Substitutions in a minibinder against a NifU C-terminal domain-containing protein

The starting design was an 83-residue minibinder directed at a NIF system FeS cluster assembly NifU C-terminal domain-containing protein from the Terrabacteria group. All structures, and every gain, loss or lack of change described here, were estimated by computation rather than measured.

Target sequence: MLLGMFEEPRIHRVEVSFVGTPPARRVERASGVSEVVIEGSTLRCLVCGSFQPFIEALGGHEVVDLTSVPVLSPARRTSPPVPRSGGDDDT

Starting binder sequence: SLYVEFLRLSNPNISAFAVLAGGPPFLLFWDVRKGRIVNLIDLDGPPSRRVLDHAARKFGLSDRELREVIREAREFIRRVRAQ

Computed backbone of the complex, before any changes:
Amino acid sequence: MLLGMFEEPRIHRVEVSFVGTPPARRVERASGVSEVVIEGSTLRCLVCGSFQPFIEALGGHEVVDLTSVPVLSPARRTSPPVPRSGGDDDT
Amino acid sequence: SLYVEFLRLSNPNISAFAVLAGGPPFLLFWDVRKGRIVNLIDLDGPPSRRVLDHAARKFGLSDRELREVIREAREFIRRVRAQ
């Protein structure tokens, strides 16, 4: 399913800017979301797994920009070890 | 259920998808090379000019193309909801 393809690293750091007030409570309650911080009209958080609950929490709130980058969770390490050509760092 | 339609953009590095799932419909922008979400436009109501101007600038799209993609996305959502 298309959104499942978008979940490939398990944790993303996400930043969303809004036209108005960010929906902090709905985002905090969304499955997979943690470390929610609000700075003005900007919301930052971590999204673990599917983005769908997070995006649904944004309903009714107009988004200007959304960016995401993959990161490691404090509670978890990079799941697949990737050796020299197929494992973890070896260069 | 999840309904998705791919909408081709003039920017070859960005794919657009109209998405209807368990919540409000949206237009999702996907960076083809990095494989991640790079923007989102809510389709539950008309987007504000600020939102449209930002997306057009970010992805190098004309206002006309962006409005056309949004119109196509809304048509898709309407058809799916009529089923």

The binder's fourth strand lay along a target strand, where binder Arg36, Ile37 and Asn39 hydrogen-bonded to target Leu66 and Ser68. Binder Phe26, Ile37 and Leu40 covered a hydrophobic patch formed by target Phe51, Ile55 and Leu66, and binder Pro24 rested on target Gly59. Binder Ser48 and, from the first helix, Arg50, Val51, His54 and Lys58 met target Glu62, Val64 and Asp65. Each candidate was made from the best design so far, called the reference, and compared with it. All substitutions were in the binder.

1. Leu2Ile/Gly23Ser changed a first-strand residue with no consistent target contact and a loop glycine that grazed target Glu56. The pair was predicted to lower affinity sharply, and the starting design remained the reference. No reliable binding arrangement emerged. The loop may have needed the backbone freedom of glycine, but the two effects could not be separated.

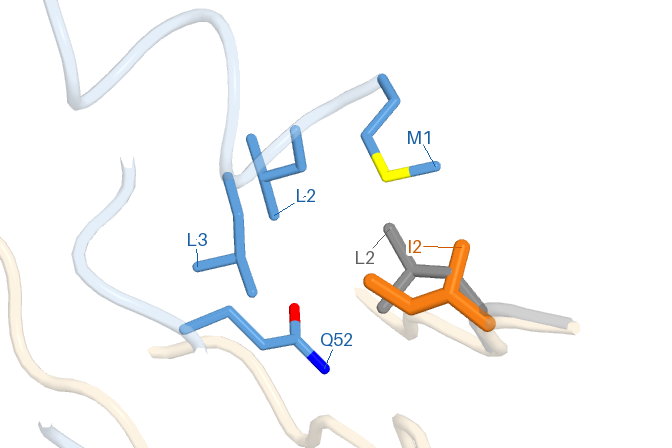
Leu2Ile laid onto the earlier pose near target Met1, Leu2, Leu3 and Gln52, with the old side chain gray, the new one orange and target residues blue. Throughout, dashed lines are the polar contacts of just the one model drawn; the discussion ignores those that don't recur across predictions.

2. Ile37Leu/Val51Ile altered two hydrophobic contacts. Ile37 had packed against target Phe51 and Leu66 and bonded through its backbone to Ser68, while Val51 had lain against target Glu62 and Val64. Against the reference, predicted binding was much weaker, and the pair was dropped. The complex could not be modelled with confidence, which suggested that at least one site depended on side-chain shape as well as hydrophobicity.

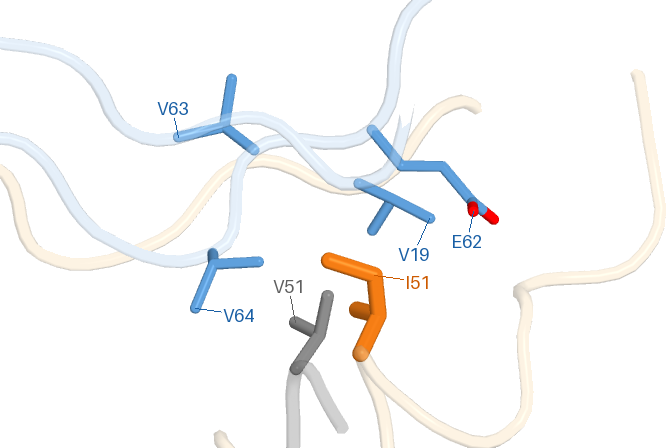
Val51Ile beside target Val19, Glu62, Val63 and Val64.

3. Trp30Asp replaced a third-strand aromatic residue that had no regular contact with the target. The modelled interface was far less stable, and the reference stood. No dependable placement was found. Interface contacts did not explain this, although exchanging a large ring for a small charged group may have disturbed the binder's own packing.

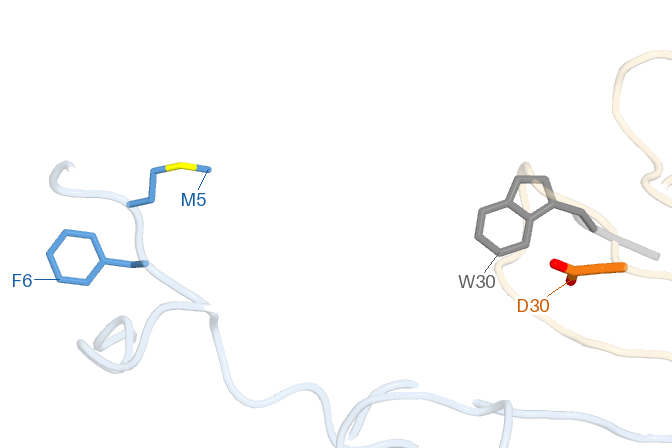
Trp30Asp with target Met5 and Phe6.

4. Val51Tyr put a phenolic ring in the first helix, where valine had touched target Glu62 and Val64. Its predicted effect was to reduce binding greatly, and it was not retained. The binder's position became uncertain, perhaps because the space between helix and target could not hold a larger side chain.

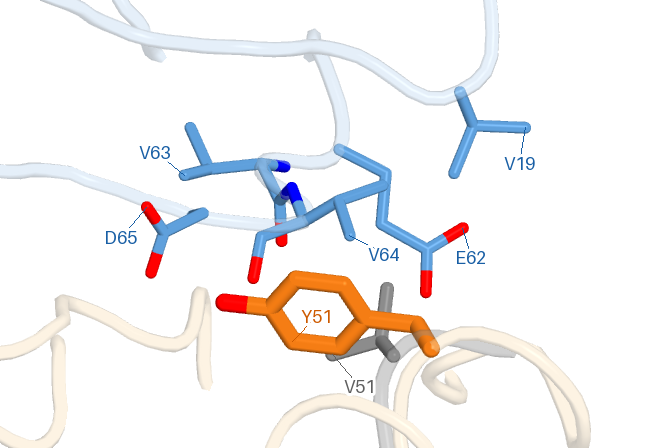
Val51Tyr laid onto the earlier pose near target Glu62, Val63, Val64 and Asp65.

5. Lys58Asn changed the helix residue that formed a salt bridge with target Asp65. This candidate was expected to bind far less tightly than the reference and was set aside. It gave no credible complex. Asparagine is shorter than lysine and uncharged, so loss of the ion pair was the likely cause.

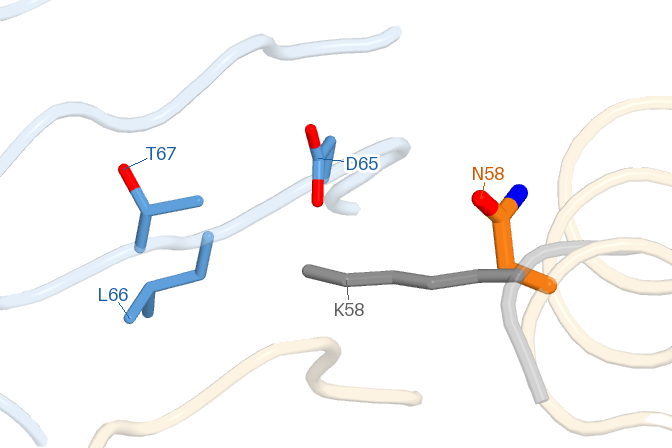
Lys58Asn with target Asp65, Leu66 and Thr67.

6. Phe26Leu exchanged the third-strand ring that rested on target Ile55 for an aliphatic group. Predicted affinity fell steeply, leaving the reference unchanged. Leu26 only brushed target Ile55. Binder Arg36, Asn39 and Leu40 gained packing against target Pro70, Asp65 and Val63, respectively, but this apparently did not compensate for the looser cover of Ile55.

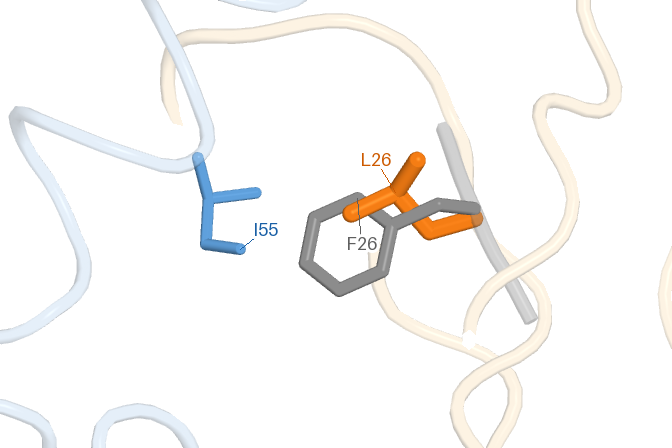
Phe26Leu beside target Ile55, with the old binder laid onto the new pose.

7. Pro46Asp replaced a loop proline that had made only glancing contact with target Glu62. The candidate was computed to be a much weaker binder than the reference and was discarded. Asp46 touched that glutamate just as lightly, so the contacts offered no explanation. A more flexible loop, or repulsion between the two acids, may have contributed.

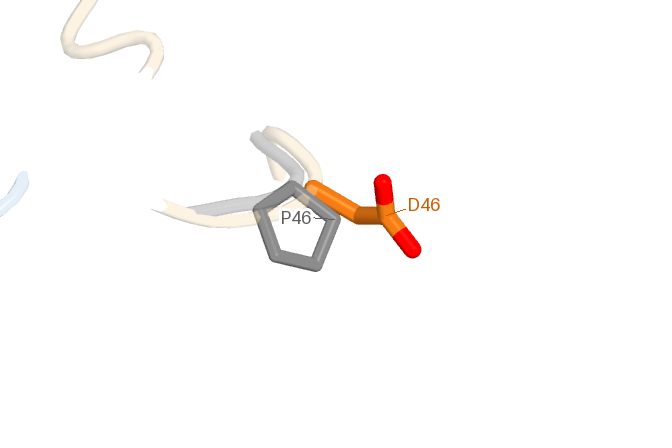
Pro46Asp, with no target residue close enough to be drawn.

8. Ser48Asn/Val51Ile changed two neighbours of target Glu62. Ser48 had hydrogen-bonded to it through both backbone and side chain, and Val51 had packed against it and target Val64. The predicted interface was considerably less stable, and neither substitution was kept. No well-defined complex formed in the model. Both replacements added bulk and could have crowded the glutamate, although their shares were unresolved.

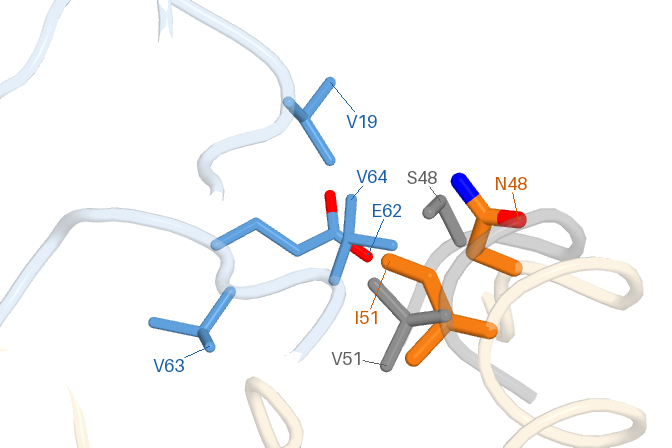
Val51Ile and Ser48Asn around target Val19, Glu62, Val63 and Val64.

9. Trp30Asn placed a neutral amide at the third-strand position that lacked any sustained target contact. The modelled effect was a large reduction in binding, so tryptophan stayed. As with aspartate, the binder could not be placed reliably. Charge alone therefore seemed an insufficient explanation, and both results fitted a role for the ring in supporting the fold.

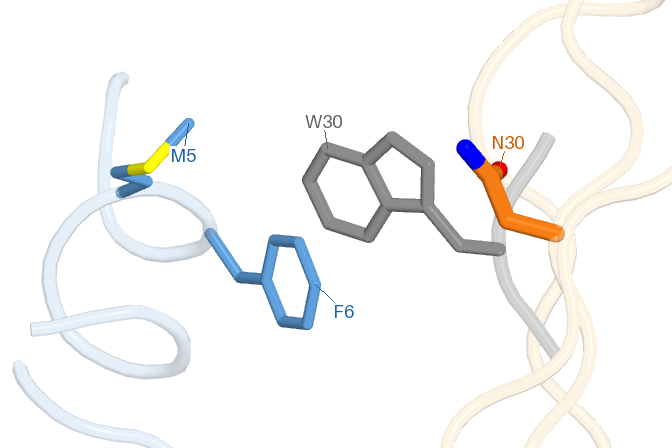
Trp30Asn laid onto the earlier pose near target Met5 and Phe6.

10. Phe17Met/Ser48Leu altered a second-strand residue with no persistent target contact and the serine bonded to target Glu62. The candidate was expected to hold the target much less tightly than the reference and was rejected. Its binding arrangement was unresolved. Leucine cannot reproduce the hydrogen bond of a hydroxyl group, but the loss of Phe17 might also have mattered.

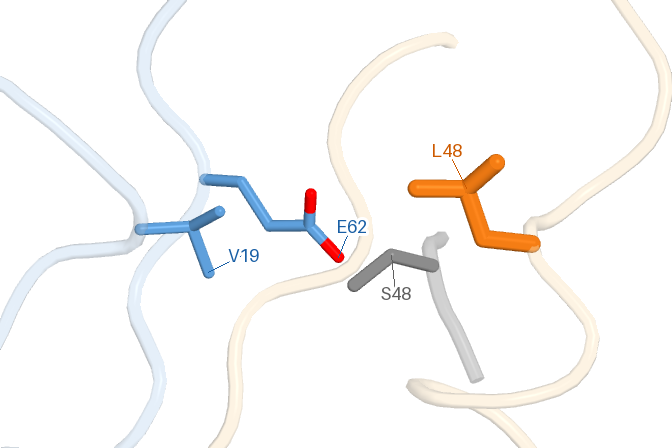
Ser48Leu beside target Val19 and Glu62.

11. Val51Ile, now alone, added one carbon to the side chain lying against target Glu62 and Val64. It lowered predicted affinity markedly and was not adopted. Again there was no trustworthy complex. Together with the tyrosine result, this suggested a snug site with little spare room. It also meant that Val51Ile could have accounted for candidates 2 and 8, leaving the effects of Ile37Leu and Ser48Asn unknown.

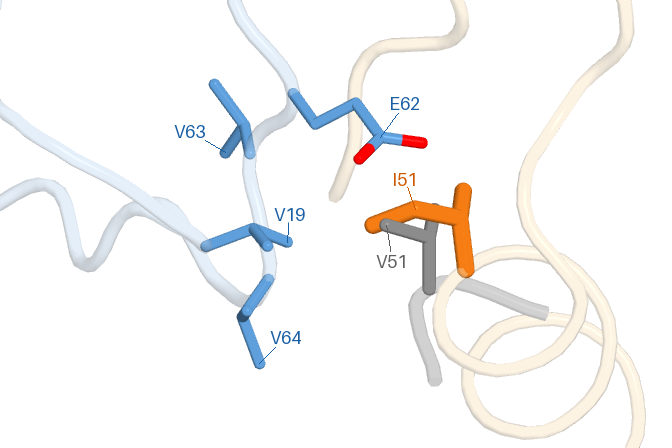
Val51Ile with target Val19, Glu62, Val63 and Val64.

12. Phe26Ile introduced a β-branched side chain where the ring had packed against target Ile55. Relative to the reference, predicted binding was stronger, and this candidate became the new reference. Ile26 kept the packing against target Ile55, while binder Leu40 left that residue and gained contact with target Val63. Since leucine had fared poorly here, shape probably mattered more than size. Branching near the backbone suits a strand and may have held the side chain against Ile55.

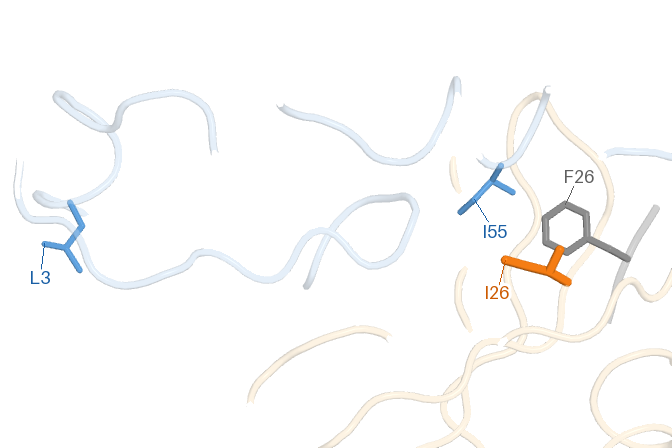
Phe26Ile beside target Leu3 and Ile55.

13. Leu28Met/Leu40Asn was made on the Ile26 reference. Leu28 had no lasting target contact, whereas Leu40 had packed against target Val63 and Leu66. The interface was modelled as far less stable, and the pair was abandoned. No convincing placement remained. A polar amide would be a poor partner for those hydrophobic target residues, although the methionine could not be excluded as a cause.

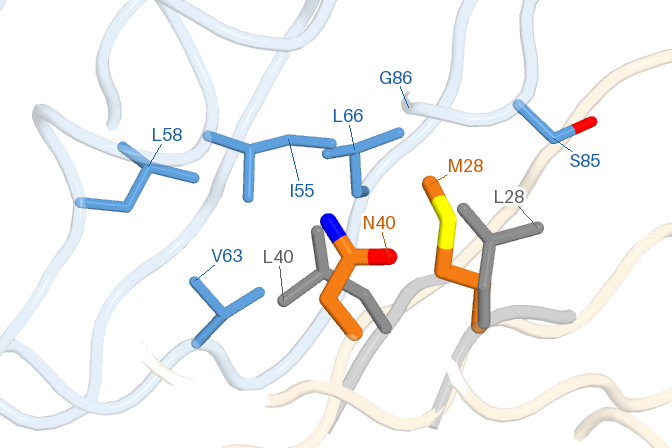
Leu40Asn and Leu28Met laid onto the earlier pose near target Ile55, Leu58, Val63 and Leu66.

14. Asn39Arg changed a fourth-strand residue that hydrogen-bonded to the backbone of target Val64 and Leu66 and packed against Asp65. The computed effect was to reduce binding severely, and asparagine was retained. The complex was too uncertain to yield contacts. Although arginine might in principle pair with target Asp65, its length probably did not suit a position so close to the target backbone.

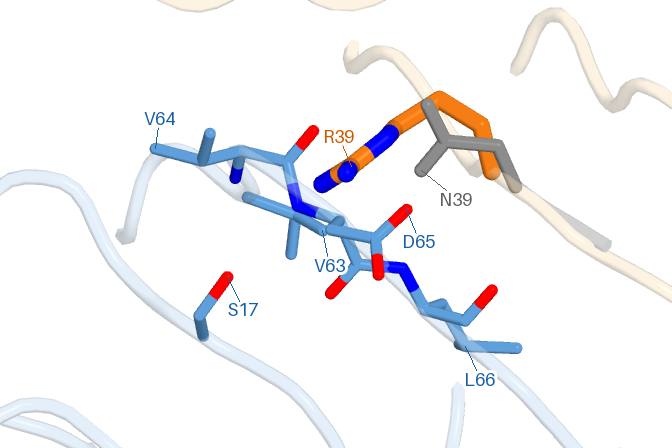
Asn39Arg laid onto the earlier pose near target Val63, Val64, Asp65 and Leu66.

15. Ile37Val removed one carbon from the residue that packed against target Phe51 and Leu66 and made a backbone bond to Ser68. The candidate was predicted to bind far less tightly than the reference and went no further. It had no reliable pose. Valine preserves β-branching and the backbone groups, so incomplete filling of the hydrophobic patch was the likelier explanation.

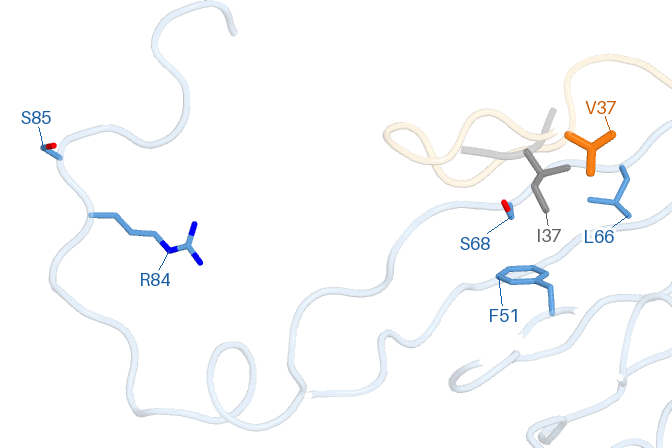
Ile37Val with target Phe51, Leu66 and Ser68.

16. Leu28Thr put a smaller, more polar residue at a third-strand position with no consistent target contact. Predicted affinity dropped substantially, and the reference held. The binder could not be positioned with confidence. No lost interface contact accounted for this, but leucine may have supported the packing of the binder's sheet.

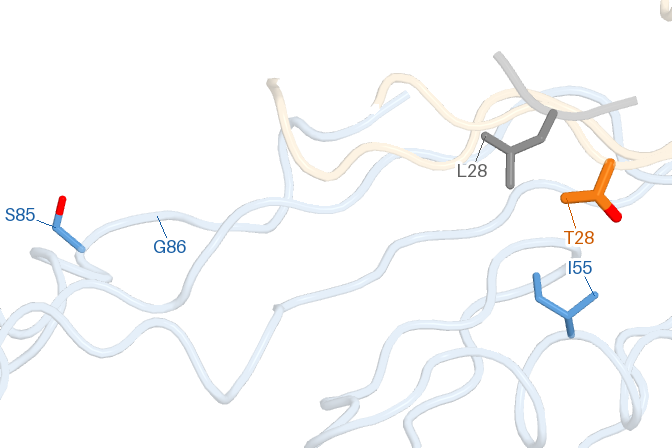
Leu28Thr with target Ile55, Ser85 and Gly86.

17. Leu28Ala/Lys58Asn shortened that same leucine and replaced the lysine paired with target Asp65. Modelled binding was much weaker than for the reference, and both were discarded. No dependable complex was obtained. Lys58Asn had already been damaging alone in the starting design, so the contribution of alanine could not be judged.

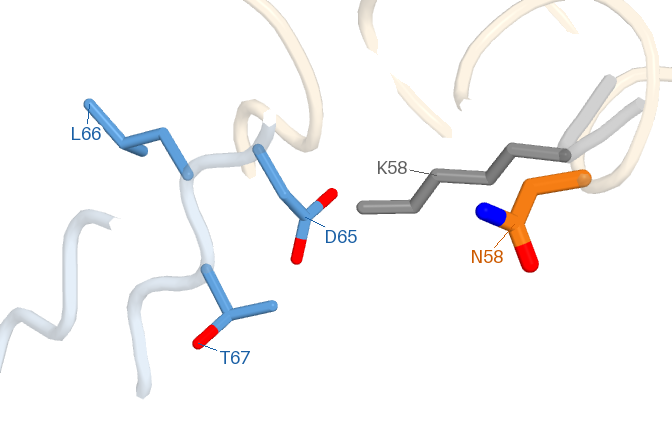
Lys58Asn laid onto the earlier pose near target Asp65, Leu66 and Thr67.

18. Val4Ile/Leu28Val changed residues in the first and third strands, neither in regular contact with the target. The predicted interface was much less stable, and the Ile26 reference remained. Neither new residue engaged the target, but the binder shifted and its Leu40 regained contact with target Ile55. Altered internal packing may have displaced the binding face, though neither substitution could be singled out.

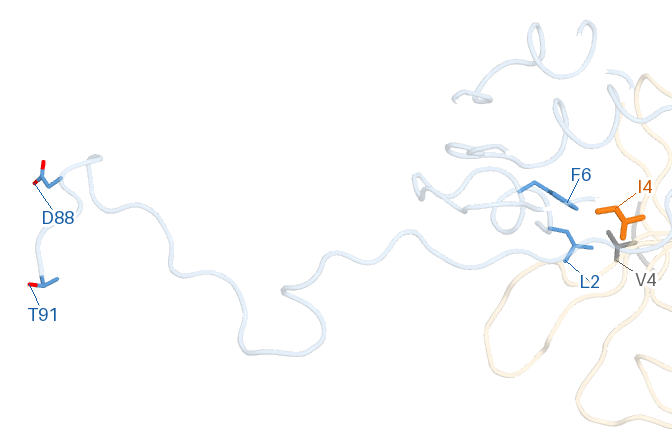
Val4Ile with target Leu2, Phe6, Asp88 and Thr91.

19. Pro24Asn/Asp42Asn replaced a third-strand proline resting on target Gly59 and a fourth-strand aspartate that skimmed target Gly60. The predicted effect was to improve binding, and the candidate became the reference. Asn24 still met target Gly59 and added a hydrogen bond to the backbone of target Ile55. Asn42 packed against target His61 and bonded to its backbone. The binder shifted, bringing its Leu2 against target Gln52 and its Asp44 into a hydrogen bond with the backbone of target Gly60. Amides can both donate and accept hydrogen bonds, which plausibly suited the exposed backbone of this helix end and loop, but neither substitution was tested alone.

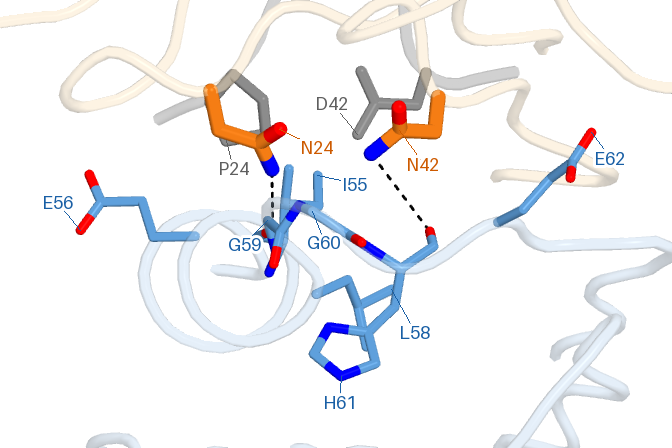
Pro24Asn and Asp42Asn with target Ile55, Gly59, Gly60 and His61.

The best design overall was candidate 19, carrying Pro24Asn/Phe26Ile/Asp42Asn. Its interface was modelled with confidence, and its predicted binding was far better than that of the starting design.

Final binder sequence: SLYVEFLRLSNPNISAFAVLAGGNPILLFWDVRKGRIVNLINLDGPPSRRVLDHAARKFGLSDRELREVIREAREFIRRVRAQ

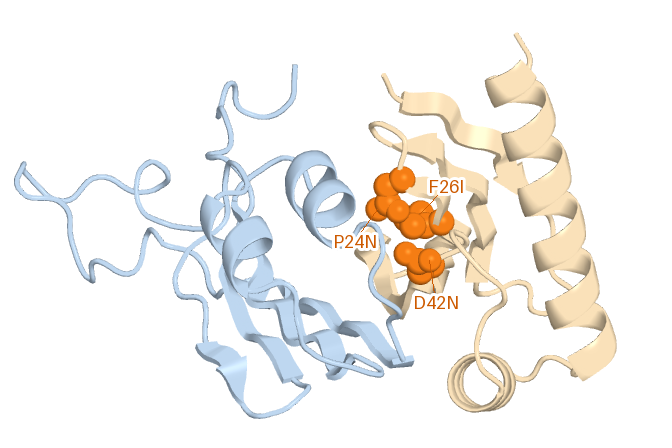
The whole final complex, with the target pale blue, the binder pale orange and side chains that differ from the start as orange spheres.

The predictions favored closely fitted hydrophobic cover of target Phe51, Ile55, Val63 and Leu66, supplied by binder Ile26, Ile37 and Leu40. Along the target strand, they favored a compact amide at binder position 39, with Arg36 and Ile37 bonding to target Ser68. Target Glu62, Val64 and Asp65 were best served by the original binder residues, including a small hydroxyl at 48, valine at 51, histidine at 54 and a positively charged lysine at 58. The target backbone from Ile55 to His61 offered further hydrogen bonds, made by asparagines at binder positions 24 and 42, favored as a pair, and by binder Asp44.

The predictions argued against leucine at binder position 26, shortening Ile37, enlarging Val51, arginine at 39 and removing the Lys58 salt bridge. With less certainty, because other substitutions accompanied them, they disfavored a polar residue at 40 and a hydrophobic one at 48. They also favored keeping binder Leu28, Trp30 and Pro46, which made little or no target contact but may have held the binding face in shape.